# Substitutions in a minibinder against a PadR family regulator

The target is a PadR family transcriptional regulator from Geodermatophilaceae.

Target sequence: MDTTQLLKGVLDLAVLAVLDGADGYGYDVVRRLRAGGLEDVGDASVYGTLRRLYSAGHLTSYVVPSVEGPHRKYYGLNASGRAQLETSTKTWSGFADTMAALLAGQVAA

Starting binder sequence: SRKAEVLEALREKMEELREKAGGNDRFFKFYEEVLEQAEDIDDDDLDDFKEDMMFGFVDLYDEIAAEQ

All structures and outcomes below are computed from a structural model and, though plausible, have not been verified by measurement.

## 1. Phenylalanine 49 to aspartate

Changing binder phenylalanine 49 to aspartate sends computed binding sharply down from that of the starting design, which remains the parent. Phe49, in helix 3, rests against target Arg51, whereas the variant has no reliably modelled complex. Aspartate could in principle pair with arginine, but the charge apparently cannot replace the aromatic ring.

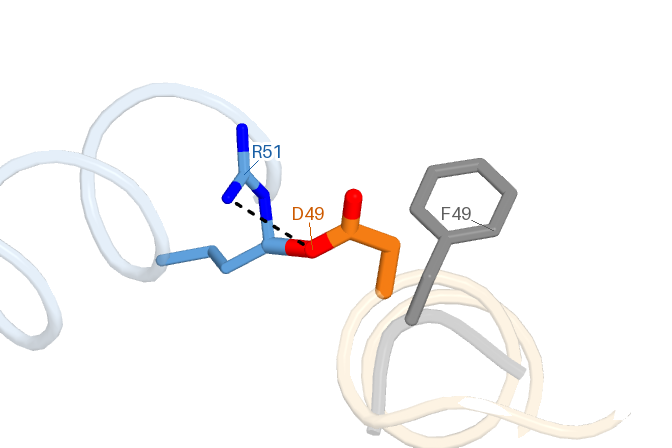
Phenylalanine 49 to aspartate beside target Arg51, with the old side chain gray, the new one orange and target residues blue. Throughout, dashed lines are the polar contacts of just the one model drawn; the text goes by what most predictions agree on, which may be fewer bonds.

## 2. Glycine 56 and aspartate 59 to phenylalanine

With phenylalanine at both helix 3 positions, the design comes out far behind in the prediction. In the parent, Gly56 grazes target Tyr47, while Asp59 lies against target Tyr25, Tyr27 and Tyr47, hydrogen-bonds to Tyr47 and forms a salt bridge with Arg72. The variant cannot be placed with confidence. Either ring might crowd the site.

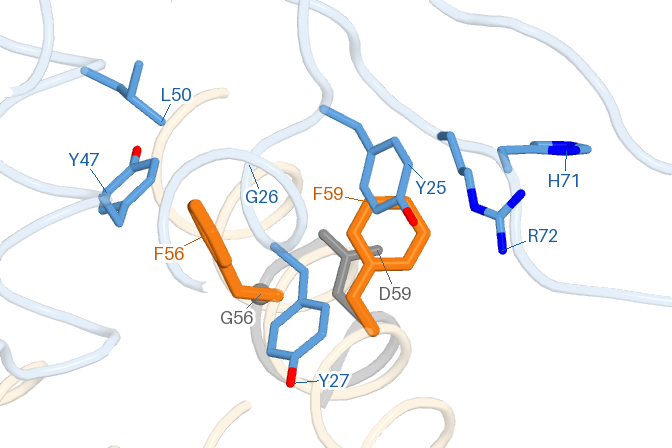
Glycine 56 and aspartate 59 to phenylalanine, near target Tyr25, Tyr27, Tyr47 and Arg72.

## 3. Valine 58 to leucine, aspartate 59 to tyrosine

Computed binding goes down with these adjacent substitutions. The parent's Val58 touches Pro70 in a target loop, next to the polar contacts of Asp59. Both replacements are larger, but their contacts are uncertain and their effects cannot be separated here.

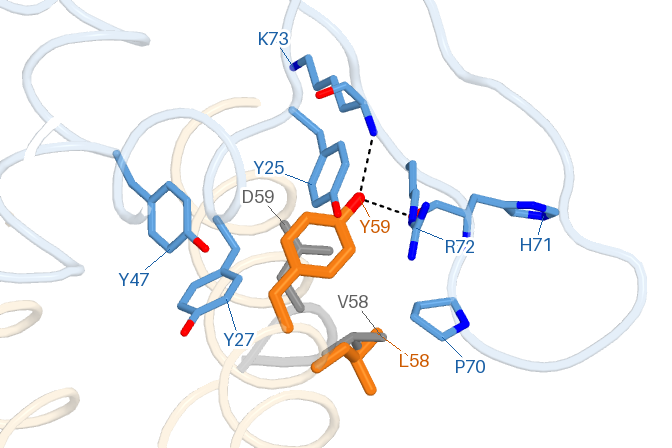
Valine 58 to leucine and aspartate 59 to tyrosine, near target Tyr47, Pro70 and Arg72.

## 4. Arginine 18 to tyrosine

This substitution leaves computed binding essentially unchanged and is not kept. Position 18 lies in binder helix 1, where neither side chain makes lasting contact with the target.

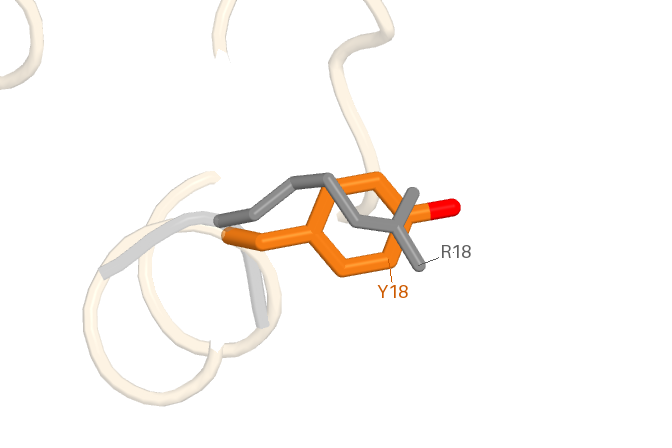
Arginine 18 to tyrosine, with no target residue near enough to draw.

## 5. Glutamate 33 to arginine, methionine 53 to isoleucine

The pair comes out behind the parent in the prediction. Binder Glu33, in helix 2, sits against target Gly42 and Ala44 and hydrogen-bonds to the Ala44 backbone, while binder Met53 meets target Tyr47. No dependable arrangement emerges for the variant. Arginine cannot accept a hydrogen bond as glutamate does, and branched isoleucine lacks methionine's reach, so either could be responsible.

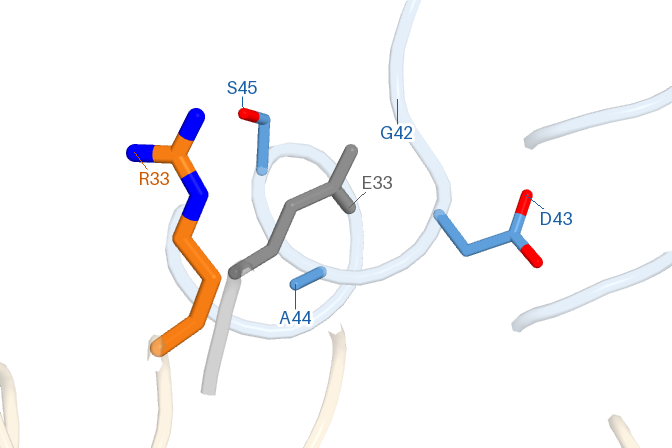
Glutamate 33 to arginine, near target Gly42, Asp43, Ala44 and Ser45.

## 6. Phenylalanine 55 to tryptophan, aspartate 59 to phenylalanine

Together these substitutions bring computed binding down. The parent's Phe55, in helix 3, leans on Lys73 in a target strand, but the variant's placement is unresolved. The larger ring at 55, the loss of the Asp59 carboxylate, or both may be at fault.

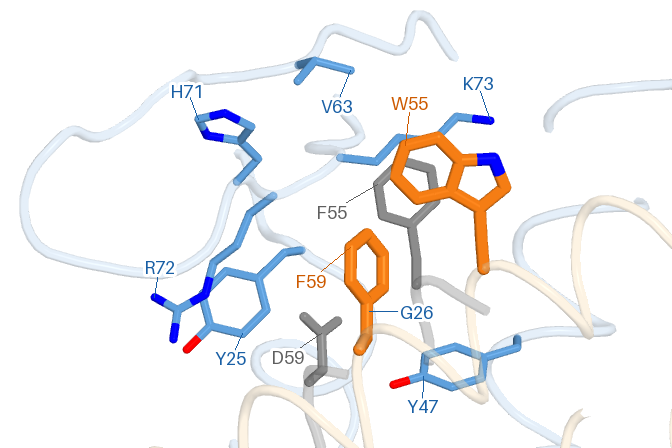
Phenylalanine 55 to tryptophan and aspartate 59 to phenylalanine, near target Tyr47, Arg72 and Lys73.

## 7. Aspartate 59 to tyrosine

Made alone, this substitution puts the design behind in the prediction. The modelled complex is again uncertain. A small acid, able to engage target Tyr47 and Arg72, seems to suit this tyrosine-lined site better than another aromatic ring.

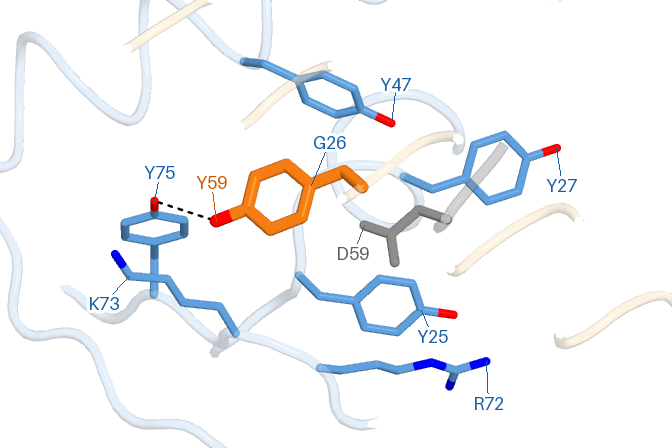
Aspartate 59 to tyrosine, among target Tyr25, Tyr27, Tyr47 and Arg72.

## 8. Glutamate 63 to aspartate

Computed binding goes down when this helix 3 side chain is shortened. Binder Glu63 lies against target Tyr27 and forms a salt bridge with target Arg31, while Asp63 yields no trustworthy complex. Keeping the charge is evidently not enough; aspartate's shorter reach or weaker preference for helices may matter.

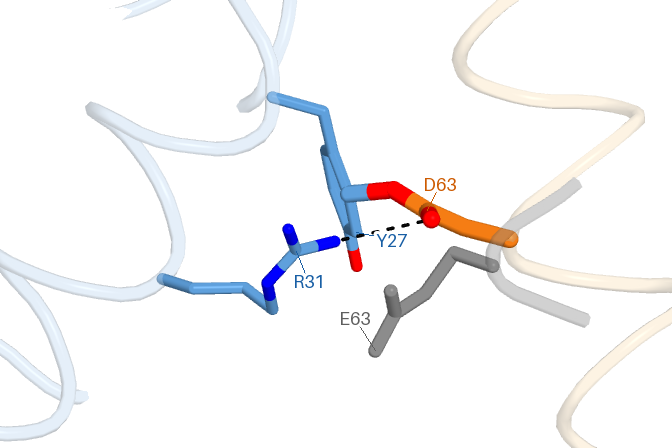
Glutamate 63 to aspartate, near target Tyr27 and Arg31.

## 9. Aspartate 62 to asparagine

The design comes out level in the prediction, and the parent stays. Asn62, in helix 3, keeps the contact with target Pro70 but gives up the salt bridge to Arg72, suggesting that this bridge is dispensable. Elsewhere, binder Gln37 trades its hydrogen bond to the target Ala44 backbone for packing against that residue.

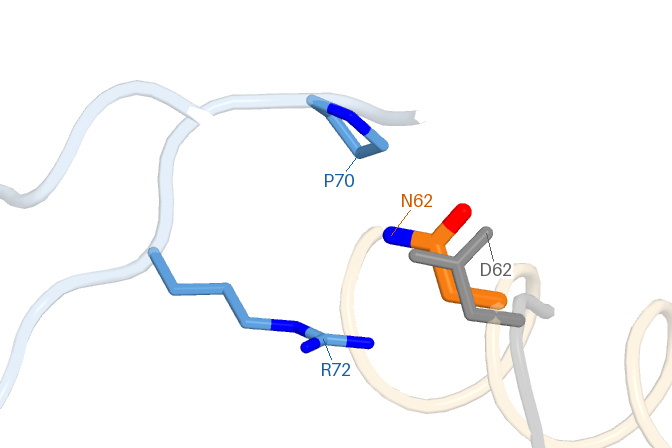
Aspartate 62 to asparagine, beside target Pro70 and Arg72.

## 10. Isoleucine 41 to tryptophan, aspartate 59 to tyrosine

This combination lowers computed binding. The parent's Ile41 touches target Arg51 from a loop, and the variant's position on the target is unclear. Tyr59 is unfavorable by itself, so little can be inferred about Trp41.

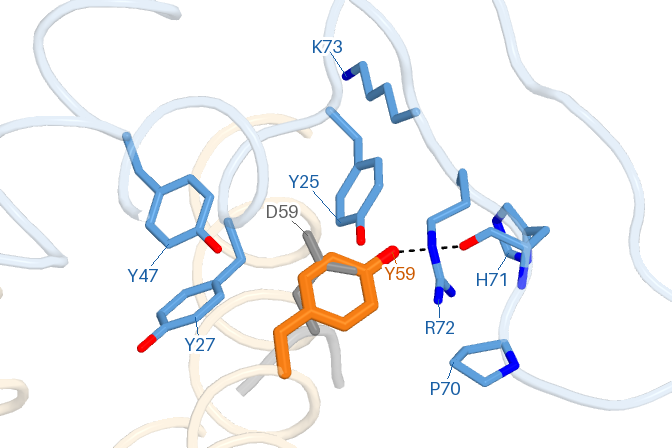
Aspartate 59 to tyrosine, near target Tyr25, Tyr27, Tyr47 and Arg72.

## 11. Glutamine 37 to leucine

Computed binding goes up sharply, and this design becomes the parent. Gln37, in binder helix 2, hydrogen-bonds to the target Ala44 backbone; Leu37 instead settles against Ala44 and Gly48. These small residues probably leave a shallow patch on the target helix that leucine covers well. Target Arg51 also gains a backbone hydrogen bond with binder Asp48 and a salt bridge with binder Asp52.

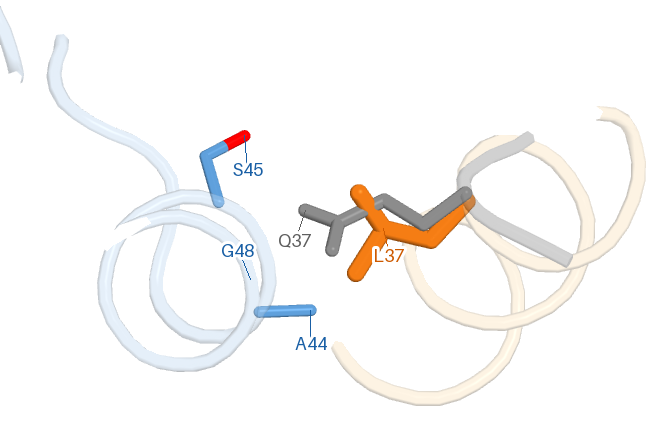
Glutamine 37 to leucine, near target Ala44, Ser45 and Gly48.

## 12. Phenylalanine 30 to histidine

This design falls far behind the new parent in the prediction. His30, in helix 2, touches target Asp43, Ala44 and Tyr47 just as Phe30 does, although binder Asp48 loses its backbone hydrogen bond to target Arg51. The local contacts do not explain the drop; a smaller, more polar ring may tolerate burial less well.

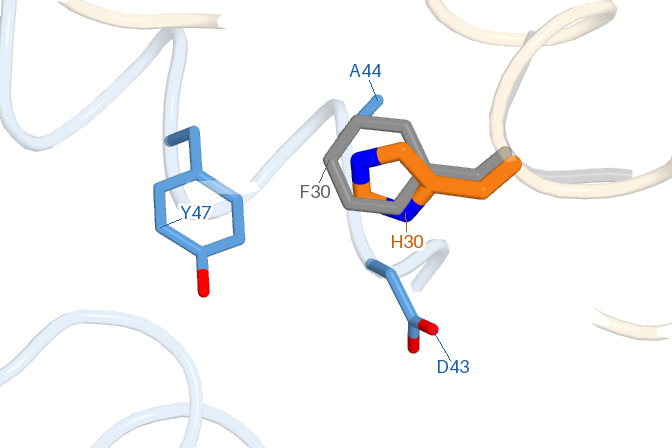
Phenylalanine 30 to histidine, near target Asp43, Ala44 and Tyr47.

## 13. Aspartate 62 to arginine

Reversing this charge drives computed binding far down. Arg62 hydrogen-bonds to the target Pro70 backbone, but lies against target Arg72, setting like charges where the parent has a salt bridge. Binder Asp59 and Glu63 now pair with Arg72, and Glu63 hydrogen-bonds to target Tyr25, while binder Leu37 leaves target Gly48 and the Asp48 backbone bond is lost. Since neutral asparagine is tolerated, added positive charge or bulk is the likelier cause than the missing bridge.

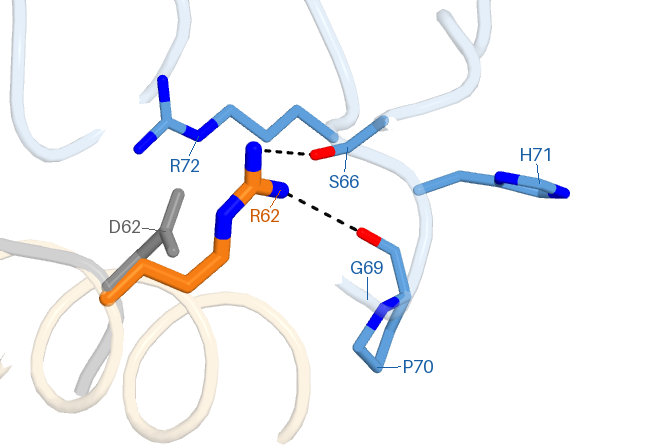
Aspartate 62 to arginine, near target Pro70, His71 and Arg72.

## 14. Phenylalanine 30 to tyrosine, glycine 56 to leucine

The prediction places this pair far behind the parent. Tyr30 touches and hydrogen-bonds to target Asp43 but no longer covers Ala44 or Tyr47, and Leu56 now contacts all of these. Binder Leu37 loses target Gly48. Leu56 may be displacing the ring at 30, though neither substitution is tested alone.

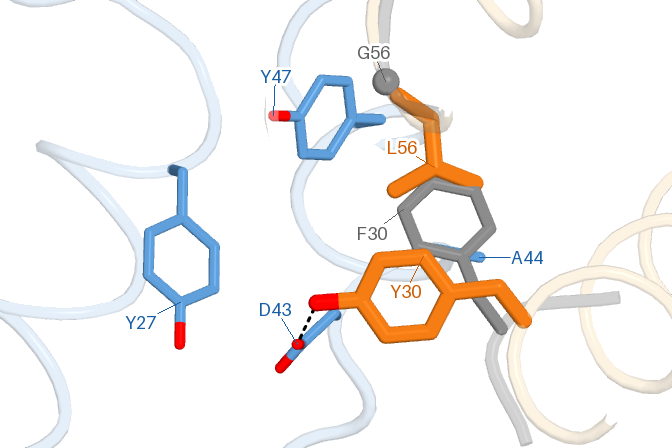
Phenylalanine 30 to tyrosine and glycine 56 to leucine, near target Tyr27, Asp43, Ala44 and Tyr47.

## 15. Phenylalanine 27 to leucine

Computed binding goes up, and Leu27 joins Leu37 in the parent. Neither side chain at this helix 2 position contacts the target consistently, so the contacts offer no explanation. An effect on the binder's own packing is possible.

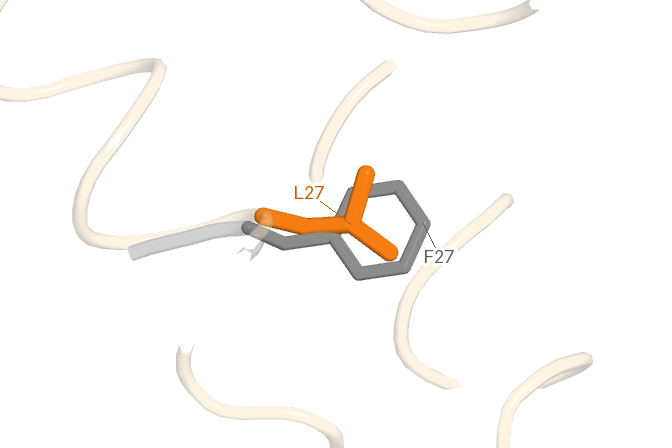
Phenylalanine 27 to leucine, with no target residue near enough to draw.

## 16. Aspartate 52 to glutamate, glutamate 63 to alanine

The design comes out ahead in the prediction, and both substitutions are carried forward. Glu52, in helix 3, keeps the salt bridge to target Lys73 and still touches Arg51, though without bridging to it. Its longer side chain also reaches target Tyr47 and Tyr75, hydrogen-bonding to the latter. Ala63 stays against target Tyr27 but gives up the Arg31 bridge.

Binder Met53 gains contact with target Tyr47, while binder Leu37 and Phe55 lose target Gly48 and Arg72, respectively, and the Asp48 backbone bond disappears. Glutamate's reach and alanine's preference for helices could each contribute, but neither can be credited alone.

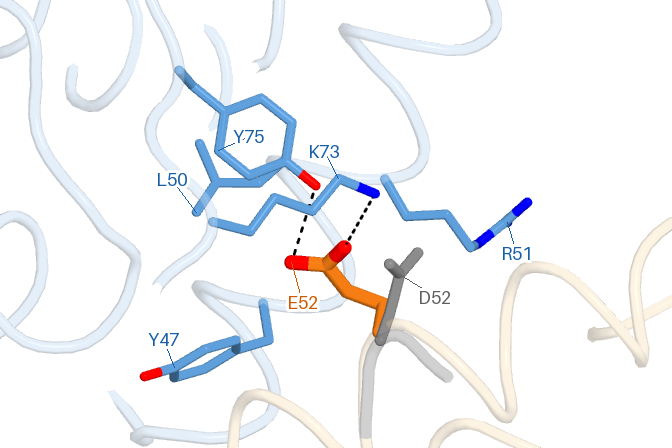
Aspartate 52 to glutamate, among target Tyr47, Arg51, Lys73 and Tyr75.

## 17. Glycine 56 to alanine

Adding this methyl group takes computed binding steeply down. Ala56 presses on target Tyr47, which Gly56 only brushes. Helix 2 contacts shift too: binder Glu33 loses target Gly42 and a hydrogen bond to the Asp43 backbone, binder Leu37 moves from target Ala44 to Gly48, and binder Arg26 approaches the like-charged target Arg34. Glycine probably permits a close fit that any side chain disturbs, consistent with the designs containing Phe56 or Leu56.

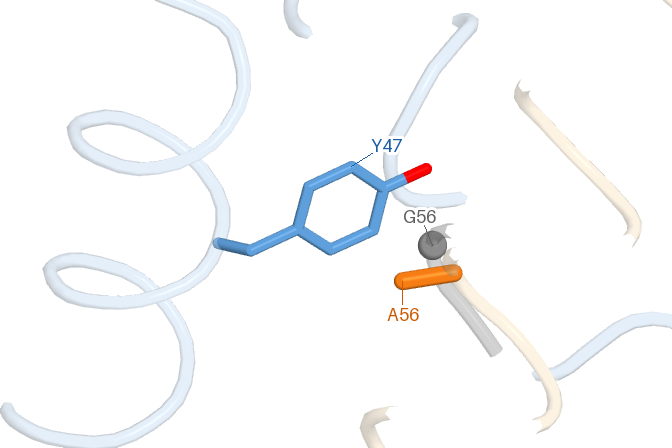
Glycine 56 to alanine, beside target Tyr47.

## 18. Leucine 37 to phenylalanine

With this substitution the design comes out far behind in the prediction. Leu37 sits on target Ala44, whereas Phe37 meets Ser45 instead. The ring may be too large or rigid for the patch that leucine covers.

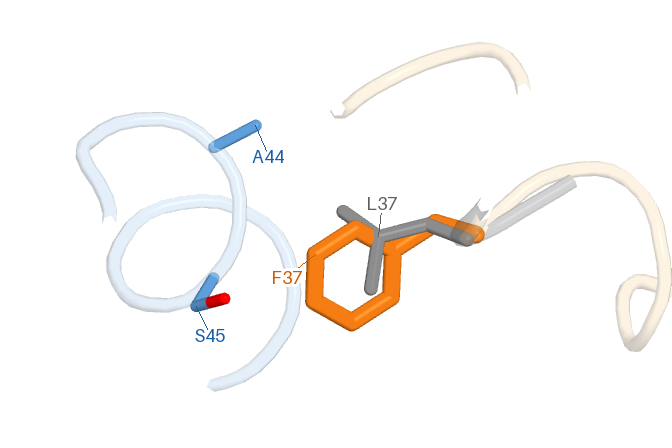
Leucine 37 to phenylalanine, near target Ala44 and Ser45.

## 19. Aspartate 62 to serine

Computed binding holds about steady, and the parent is retained. Asp62 contacts target Pro70 and pairs with Arg72, while Ser62 scarcely reaches either. As with asparagine, the salt bridge appears to add little.

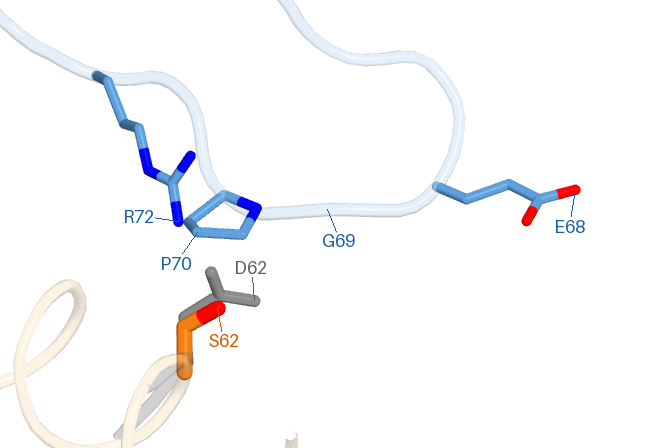
Aspartate 62 to serine, near target Pro70 and Arg72.

## The final design and what the predictions favor

Design 16 is the best overall, far ahead of the start in the prediction. It carries phenylalanine 27 to leucine, glutamine 37 to leucine, aspartate 52 to glutamate and glutamate 63 to alanine, and its interface is modelled with confidence.

Final binder sequence: SRKAEVLEALREKMEELREKAGGNDRLFKFYEEVLELAEDIDDDDLDDFKEEMMFGFVDLYDAIAAEQ

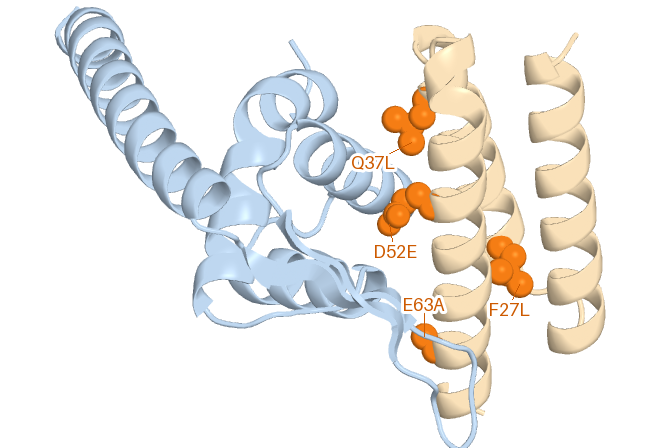
The final complex, with the target pale blue, the binder pale orange and side chains that differ from the start as orange spheres.

In binder helix 2, the predictions favor well-fitting nonpolar side chains over target Ala44: phenylalanine at 30 and leucine at 37, with Glu33 bonding to the nearby target backbone. Leucine is also preferred at 27, outside the contacts. In helix 3, they favor aromatic Phe49 against target Arg51, and Gly56 and the small acid Asp59 beside target Tyr47. Glu52, reaching target Lys73 and Tyr75, is favored in combination with Ala63.

Binder position 62 accepts a small acidic or neutral polar residue. The predictions argue against arginine there, aspartate at 49 or 63, histidine at 30, aromatic rings at 37 or 59, and even a methyl group at 56.